Biochemist: What are the two sequences?

Structural biologist: The target is a glutaredoxin from a Eubacteriaceae bacterium: MKKVTIYSADACPWCVRAKRLMDANDIKYDEIKLEFDSKEFDELVERTKMQTVPQIFFGDELIGGFPELQAIVDQGKFEEMIK

Biochemist: And the binder we start from is this nanobody: DVQLVESGGGLVQAGGSLRLSCAASGFDFDDDGMYWGRQAPGKGREWVSGIFPSDDESAYASSVKGRFTISRDNAKNTLYLQMNNLKPEDTALYYCVKGRSSPGGGMTISGRFYYWGQGTQVTVSS

This is the structural model for those sequences.
Amino acid sequence: MKKVTIYSADACPWCVRAKRLMDANDIKYDEIKLEFDSKEFDELVERTKMQTVPQIFFGDELIGGFPELQAIVDQGKFEEMIK
Amino acid sequence: DVQLVESGGGLVQAGGSLRLSCAASGFDFDDDGMYWGRQAPGKGREWVSGIFPSDDESAYASSVKGRFTISRDNAKNTLYLQMNNLKPEDTALYYCVKGRSSPGGGMTISGRFYYWGQGTQVTVSS
Repeated sequence: MKKVTIYSADACPWCVRAKRLMDANDIKYDEIKLEFDSKEFDELVERTKMQTVPQIFFGDELIGGFPELQAIVDQGKFEEMIK
Repeated sequence: DVQLVESGGGLVQAGGSLRLSCAASGFDFDDDGMYWGRQAPGKGREWVSGIFPSDDESAYASSVKGRFTISRDNAKNTLYLQMNNLKPEDTALYYCVKGRSSPGGGMTISGRFYYWGQGTQVTVSS
């Protein structure tokens, strides 16, 4: 089973929504909180080309943000994608 | 021109309350997420709270959750931060921040992509 990772930040409503969606579906995840203007965020953006949080990974694969996670959950694809 | 004018800061005893206001103009207020940020003396800026443009959902830094409440009045183009049970570590310059809408449903944490007000000082004495 692939590990789910969410990159998030304080005060991010989209990040709250993503974590709520995962909690409601009993999806376990590791959270990496990024600080304001952090070098760690800049490095993540360089790797993913995604300028926003949340950024959600299944293993090493970037799934995207909240809309992409919502679609996976709504389509019932989480179990097959985590394998 | 985007303008964000904060008010309501001041000196308050620990345990007290303040309500910050932000008068916004120069953009369609209910199109973007709005945020409060702060900068304590000798520290970097940090996010305090954020609120969605079209629903009630909000988020808070863990250090203020349960004590601070963000709200917006779209009819008045005004953002608020109710701060209760204030602590000396809440002492900071508080900024109203206008987000840039993201098609992907997210928030950048790079402050240069946002509009920031001039800030209102909150000082909490012990």

What does the site look like?

Structural biologist: The target presents P13, W14, R17 and R20 on a helix, beside loops carrying C12, F36, D37, Q51, T52 and V53. The binder's CDR2 faces the helix, CDR3 lies along the loops, and framework W47 rests on target F36. Numbering is sequential along each chain, with no antibody scheme. All structures and binding effects here are computed, not measured.

Biochemist: The first trial is G50R+E57I, both in CDR2. How does it fare?

Structural biologist: The pair is predicted to be harmful, and no reliable pose emerges. Binder G50 grazes target A11 and P13, where arginine may not fit, and isoleucine cannot keep E57's salt bridges to target R17 and R20. Either could be responsible.

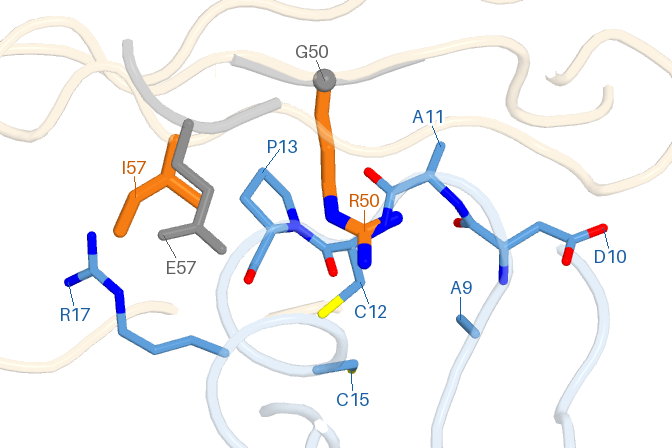
G50R+E57I laid onto the earlier pose near target A11, P13 and R17, with old side chains gray, new ones orange and target residues blue. Here and below, any dashes link polar atoms that lie close in one sampled model; only those that persist from model to model count as bonds in the text.

Biochemist: What about Y35T+G106N, in CDR1 and CDR3?

Structural biologist: This is also predicted to be harmful, with the binder's placement uncertain. Originally Y35 brushes target A11 and P13, and G106 brushes W14, T52 and V53. This trial cannot separate the two mutations.

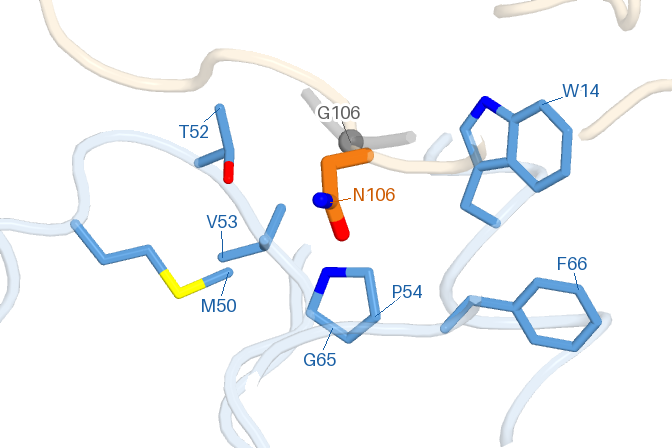
G106N near target W14, T52 and V53.

Biochemist: And G105P, in CDR3?

Structural biologist: It is predicted to be harmless, changing little. Proline packs against target W14 and P67, which glycine only skims, but the extra contact brings no clear gain. We keep glycine.

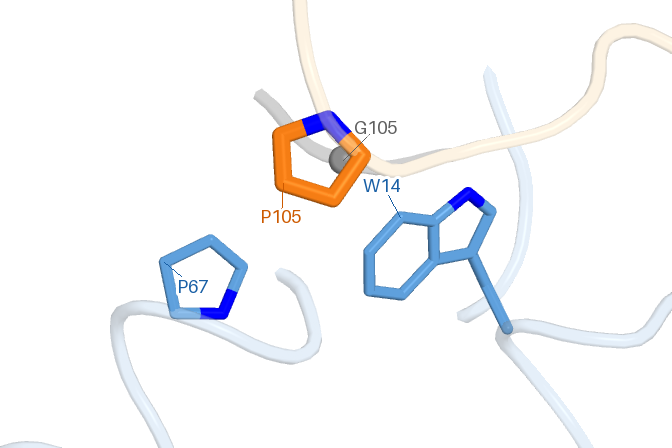
G105P with target W14 and P67.

Biochemist: Next door, G106T on its own?

Structural biologist: That mutation is predicted to be harmful. Threonine settles against target T52, and binder M107 gains contact with V53. I infer that losing glycine's small size or backbone freedom outweighs both.

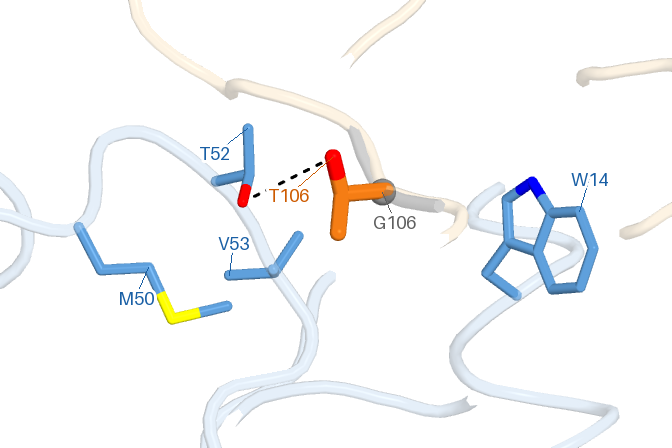
G106T near target W14, T52 and V53.

Biochemist: What does T108F do, further along CDR3?

Structural biologist: It is predicted to be helpful. Threonine's hydrogen bond to the target's Q51 backbone gives way to a ring lying against Q51 and T52. Binder I109 gains contact with V53 but loses its backbone hydrogen bond to D37. The ring probably buries enough surface to compensate. T108F enters the working design, against which the next trial is compared.

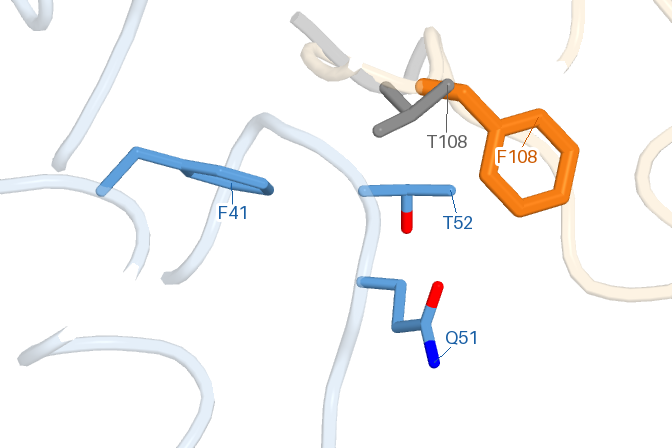
T108F with target F41, Q51 and T52.

Biochemist: How about G50S+G106N?

Structural biologist: Together they are predicted to be harmful. Both replace light glycine contacts with closer ones: S50 hydrogen-bonds to the target's A11 backbone and packs on P13, while N106 bonds to W14 through its backbone and meets T52. Binder F52, however, loses contact with target R17. Added hydrogen bonds do not guarantee improvement.

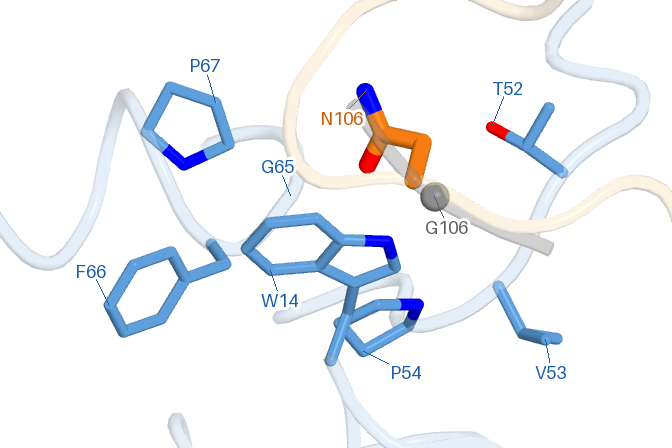
G106N among target W14, T52 and V53.

Biochemist: And the flexible, nonpolar side chain of G106M?

Structural biologist: The prediction is again harmful. Methionine reaches target T52, as threonine does. Since such different side chains both fall short, the loop may depend on glycine itself.

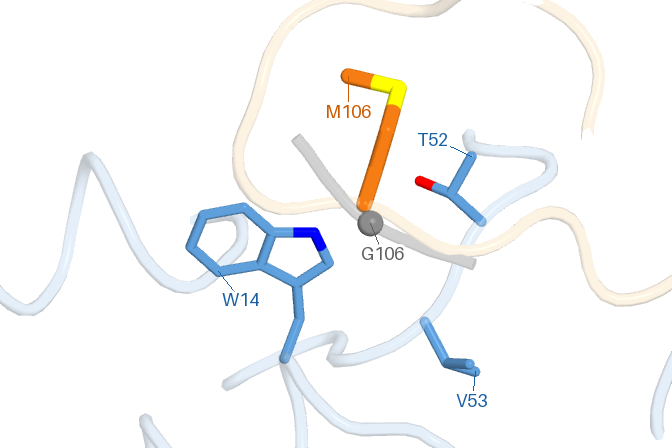
G106M beside target W14, T52 and V53.

Biochemist: What if both glycines change, in G105F+G106L?

Structural biologist: The combination is predicted to be harmful, and the interface rearranges. F105 takes over binder M107's packing on target C12 and its backbone hydrogen bond to V53, while L106 lies against Q51 and T52. Binder Y35 and P103 gain contacts, but A61 leaves target D10. The shifted loop apparently fits less well.

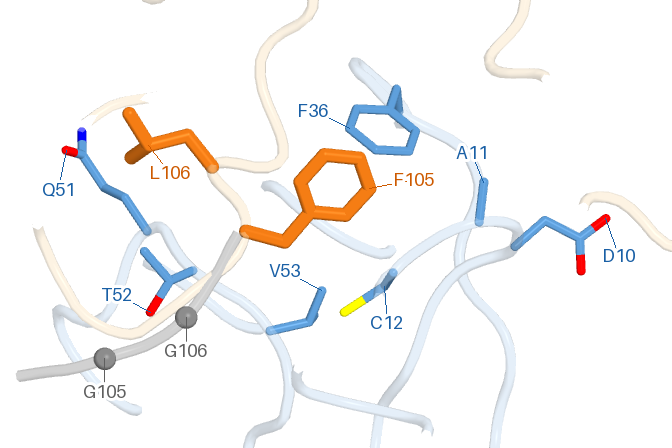
G105F+G106L near target C12, Q51, T52 and V53, with the old binder laid onto the new pose.

Biochemist: Next comes I109L+G111S, also in CDR3.

Structural biologist: This pair is predicted to be helpful. Isoleucine touches target F41 and V53; leucine adds A9, L34 and F36 and restores the backbone bond to D37. Serine keeps glycine's backbone bond to D37 and adds another through its hydroxyl. Binder Y114 replaces W116 against target F36. Better nonpolar fit and the added hydrogen bonds could each contribute, and both mutations join the working design.

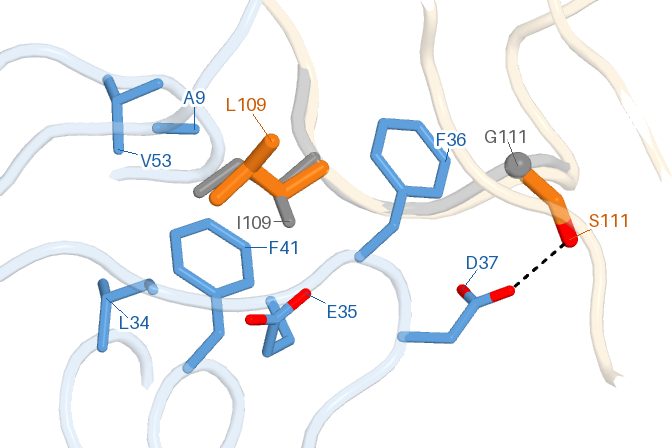
I109L+G111S with target A9, L34, F36, D37, F41 and V53.

Biochemist: How does CDR3 respond to M107Y?

Structural biologist: The mutation is predicted to be very harmful, leaving no dependable pose. Methionine packs against target C12 and F36 while its backbone pairs with V53. A rigid, bulky ring probably cannot fit where that flexible chain does.

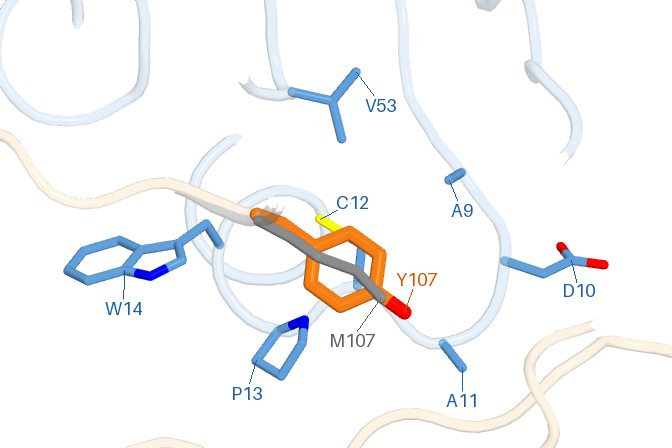
M107Y near target A11, C12 and V53.

Biochemist: And Y114V, toward the end of that loop?

Structural biologist: It is predicted to be harmless, with no real gain. Valine only grazes target F36, where tyrosine packs, and binder L109 also loses that contact. New contacts from binder M107 to A11 and V53, and from F113 to Q51, may compensate. Tyrosine stays.

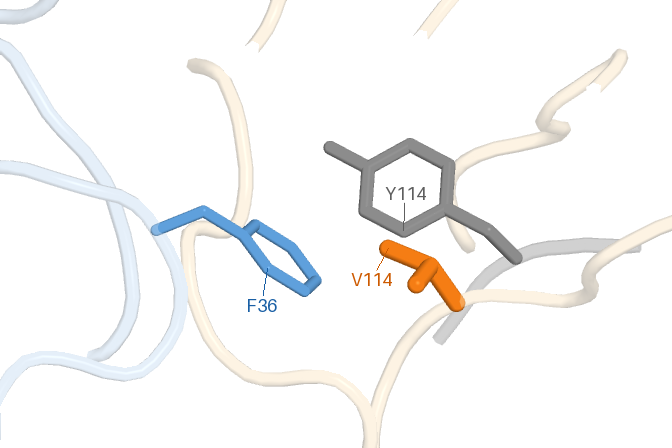
Y114V beside target F36.

Biochemist: Back in the binder's CDR2, what of P53K?

Structural biologist: The prediction is that it is helpful. Neither proline nor lysine touches the target consistently, so the contacts do not explain this. Removing proline might let CDR2 relax. The working design takes on P53K.

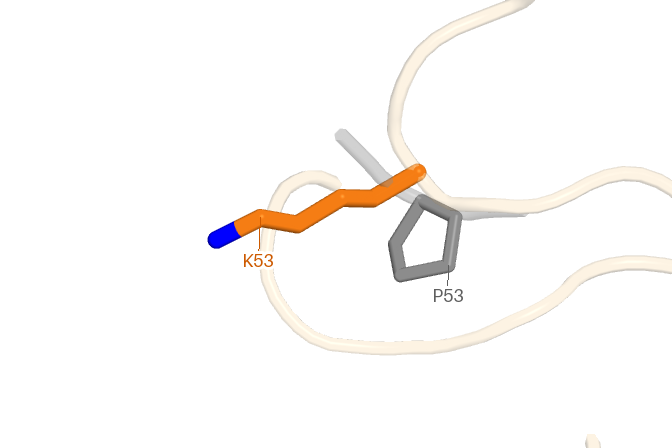
P53K, with no target residue close enough to be drawn.

Biochemist: What happens with L109G?

Structural biologist: Removing that side chain is predicted to be harmful. The backbone bond to target D37 survives, but packing on A9, L34, F36, F41 and V53 disappears. Binder W116 returns to F36, seemingly a poor substitute for filling that nonpolar pocket.

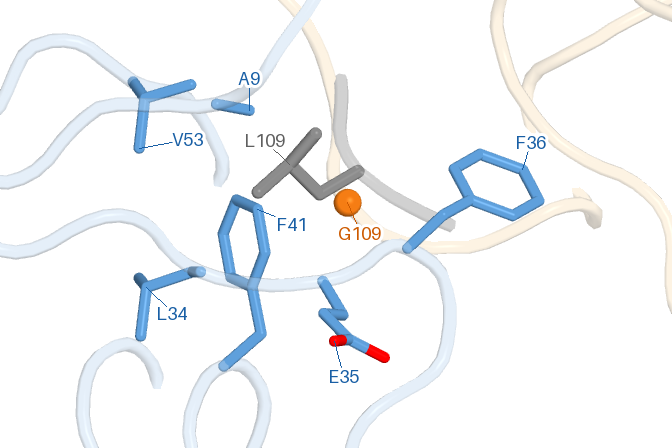
L109G among target A9, L34, F36, F41 and V53.

Biochemist: And Y35T by itself?

Structural biologist: Alone, it is predicted to be severely harmful. Tyrosine's light touch on target A11 and P13 is gone, and binder L109 loses F36, although M107 gains V53 and W116 gains F36. So faint a contact hardly explains the size of the effect; the ring may support the binder's own loops.

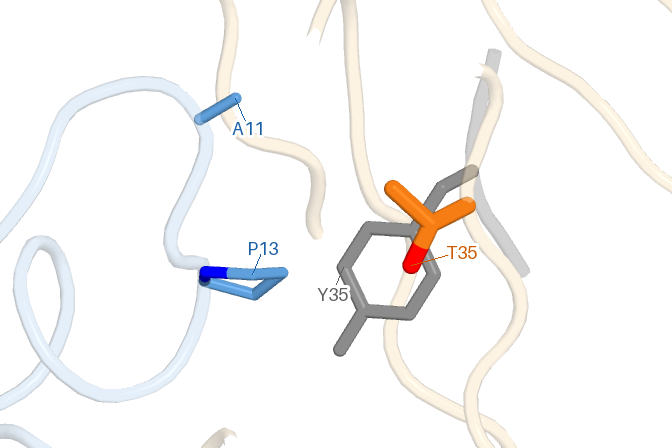
Y35T near target A11 and P13.

Biochemist: What about I51F+L109P, in CDR2 and CDR3?

Structural biologist: These are predicted to be strongly harmful. Binder residue 51 just skims target P13 either way. Proline keeps a backbone bond to D37 but, of leucine's packing partners, only F41. Binder S110 gains a bond to D37, and W116 replaces Y114 on F36. The underfilled pocket is a plausible cause, though I51F may also disturb the nanobody's core.

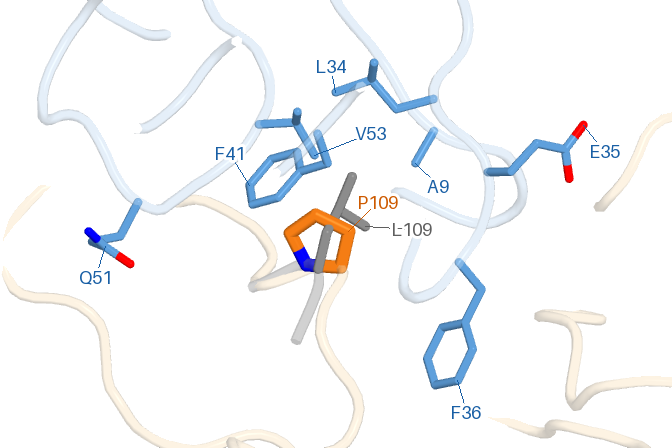
L109P near target L34, F36, F41 and V53.

Biochemist: Does removing a CDR2 charge with E57Q matter?

Structural biologist: Hardly: it is predicted to be harmless. Glutamine gives up the salt bridge to target R20, stays against R17 and adds packing on P13 and V16. The trade looks even, so that bridge seems dispensable. The working design retains glutamate.

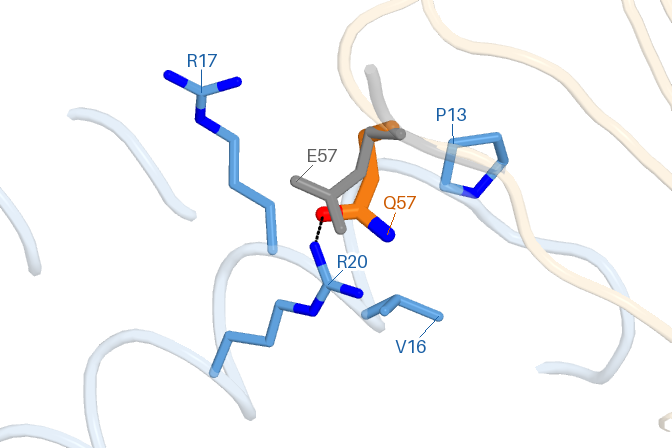
E57Q with target P13, V16, R17 and R20.

Biochemist: And adding a charge with G106E?

Structural biologist: That is predicted to be harmful. Glutamate packs on target W14 and T52, and binder G105 gains a backbone hydrogen bond to W14. Once more, a side chain here makes extra contacts yet fares worse, consistent with the loop needing glycine.

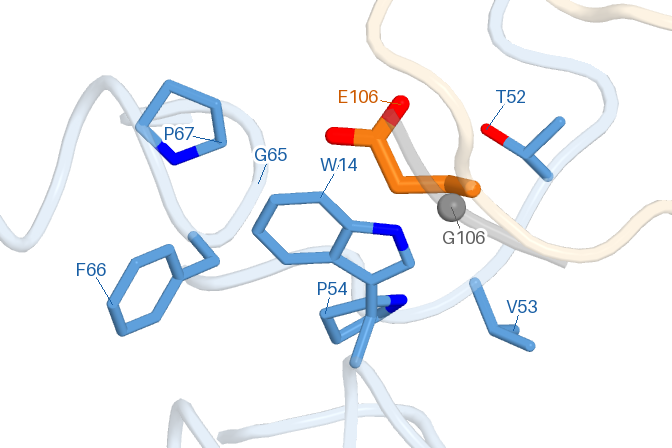
G106E near target W14, T52 and V53.

Biochemist: What does G33D do in CDR1?

Structural biologist: It is predicted to be helpful and is carried forward. Glycine has no lasting target contact, aspartate merely brushes W14, and binder E57 loses its packing on R17. Those changes offer no clear explanation.

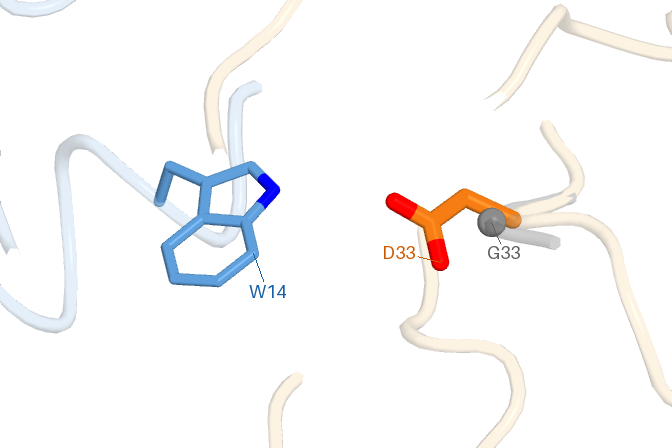
G33D near target W14.

Biochemist: Which design comes out best overall?

Structural biologist: The one with G33D+P53K+T108F+I109L+G111S, which is predicted to be far better than the start and has a confidently modelled interface. Its sequence is: DVQLVESGGGLVQAGGSLRLSCAASGFDFDDDDMYWGRQAPGKGREWVSGIFKSDDESAYASSVKGRFTISRDNAKNTLYLQMNNLKPEDTALYYCVKGRSSPGGGMFLSSRFYYWGQGTQVTVSS

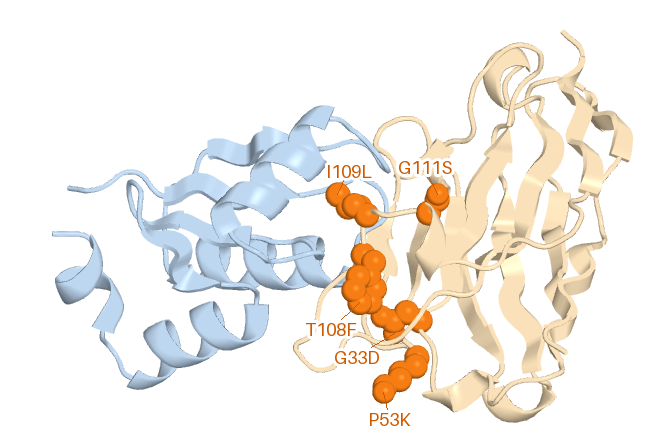
The final complex, with the target pale blue, the binder pale orange and side chains that differ from the start as orange spheres.

Biochemist: So what does this target want from a binder?

Structural biologist: The predictions favor a CDR3 that combines nonpolar packing with backbone hydrogen bonds. That means flexible M107 against target C12 and F36, backbone-paired with V53; aromatic F108 over Q51 and T52; leucine at 109 filling the pocket between A9, L34, F36, F41 and V53; and small, polar S111 bonding to D37. Binder W47 and Y114 also cover F36, though Y114 is replaceable.

At the helix, the modelled interface has binder F52 on target P13, W14 and R17, and small A59 against A11, C12 and P13. Acidic D56 and E57 meet the arginines, although glutamine serves about as well at 57. Binder K53 and D33 are favored for reasons that remain unclear.

The predictions argue against replacing G106, putting tyrosine at 107, stripping the side chain from 109 or shrinking Y35 to threonine. Positions that seem hardly to touch the target can be among the least tolerant of change.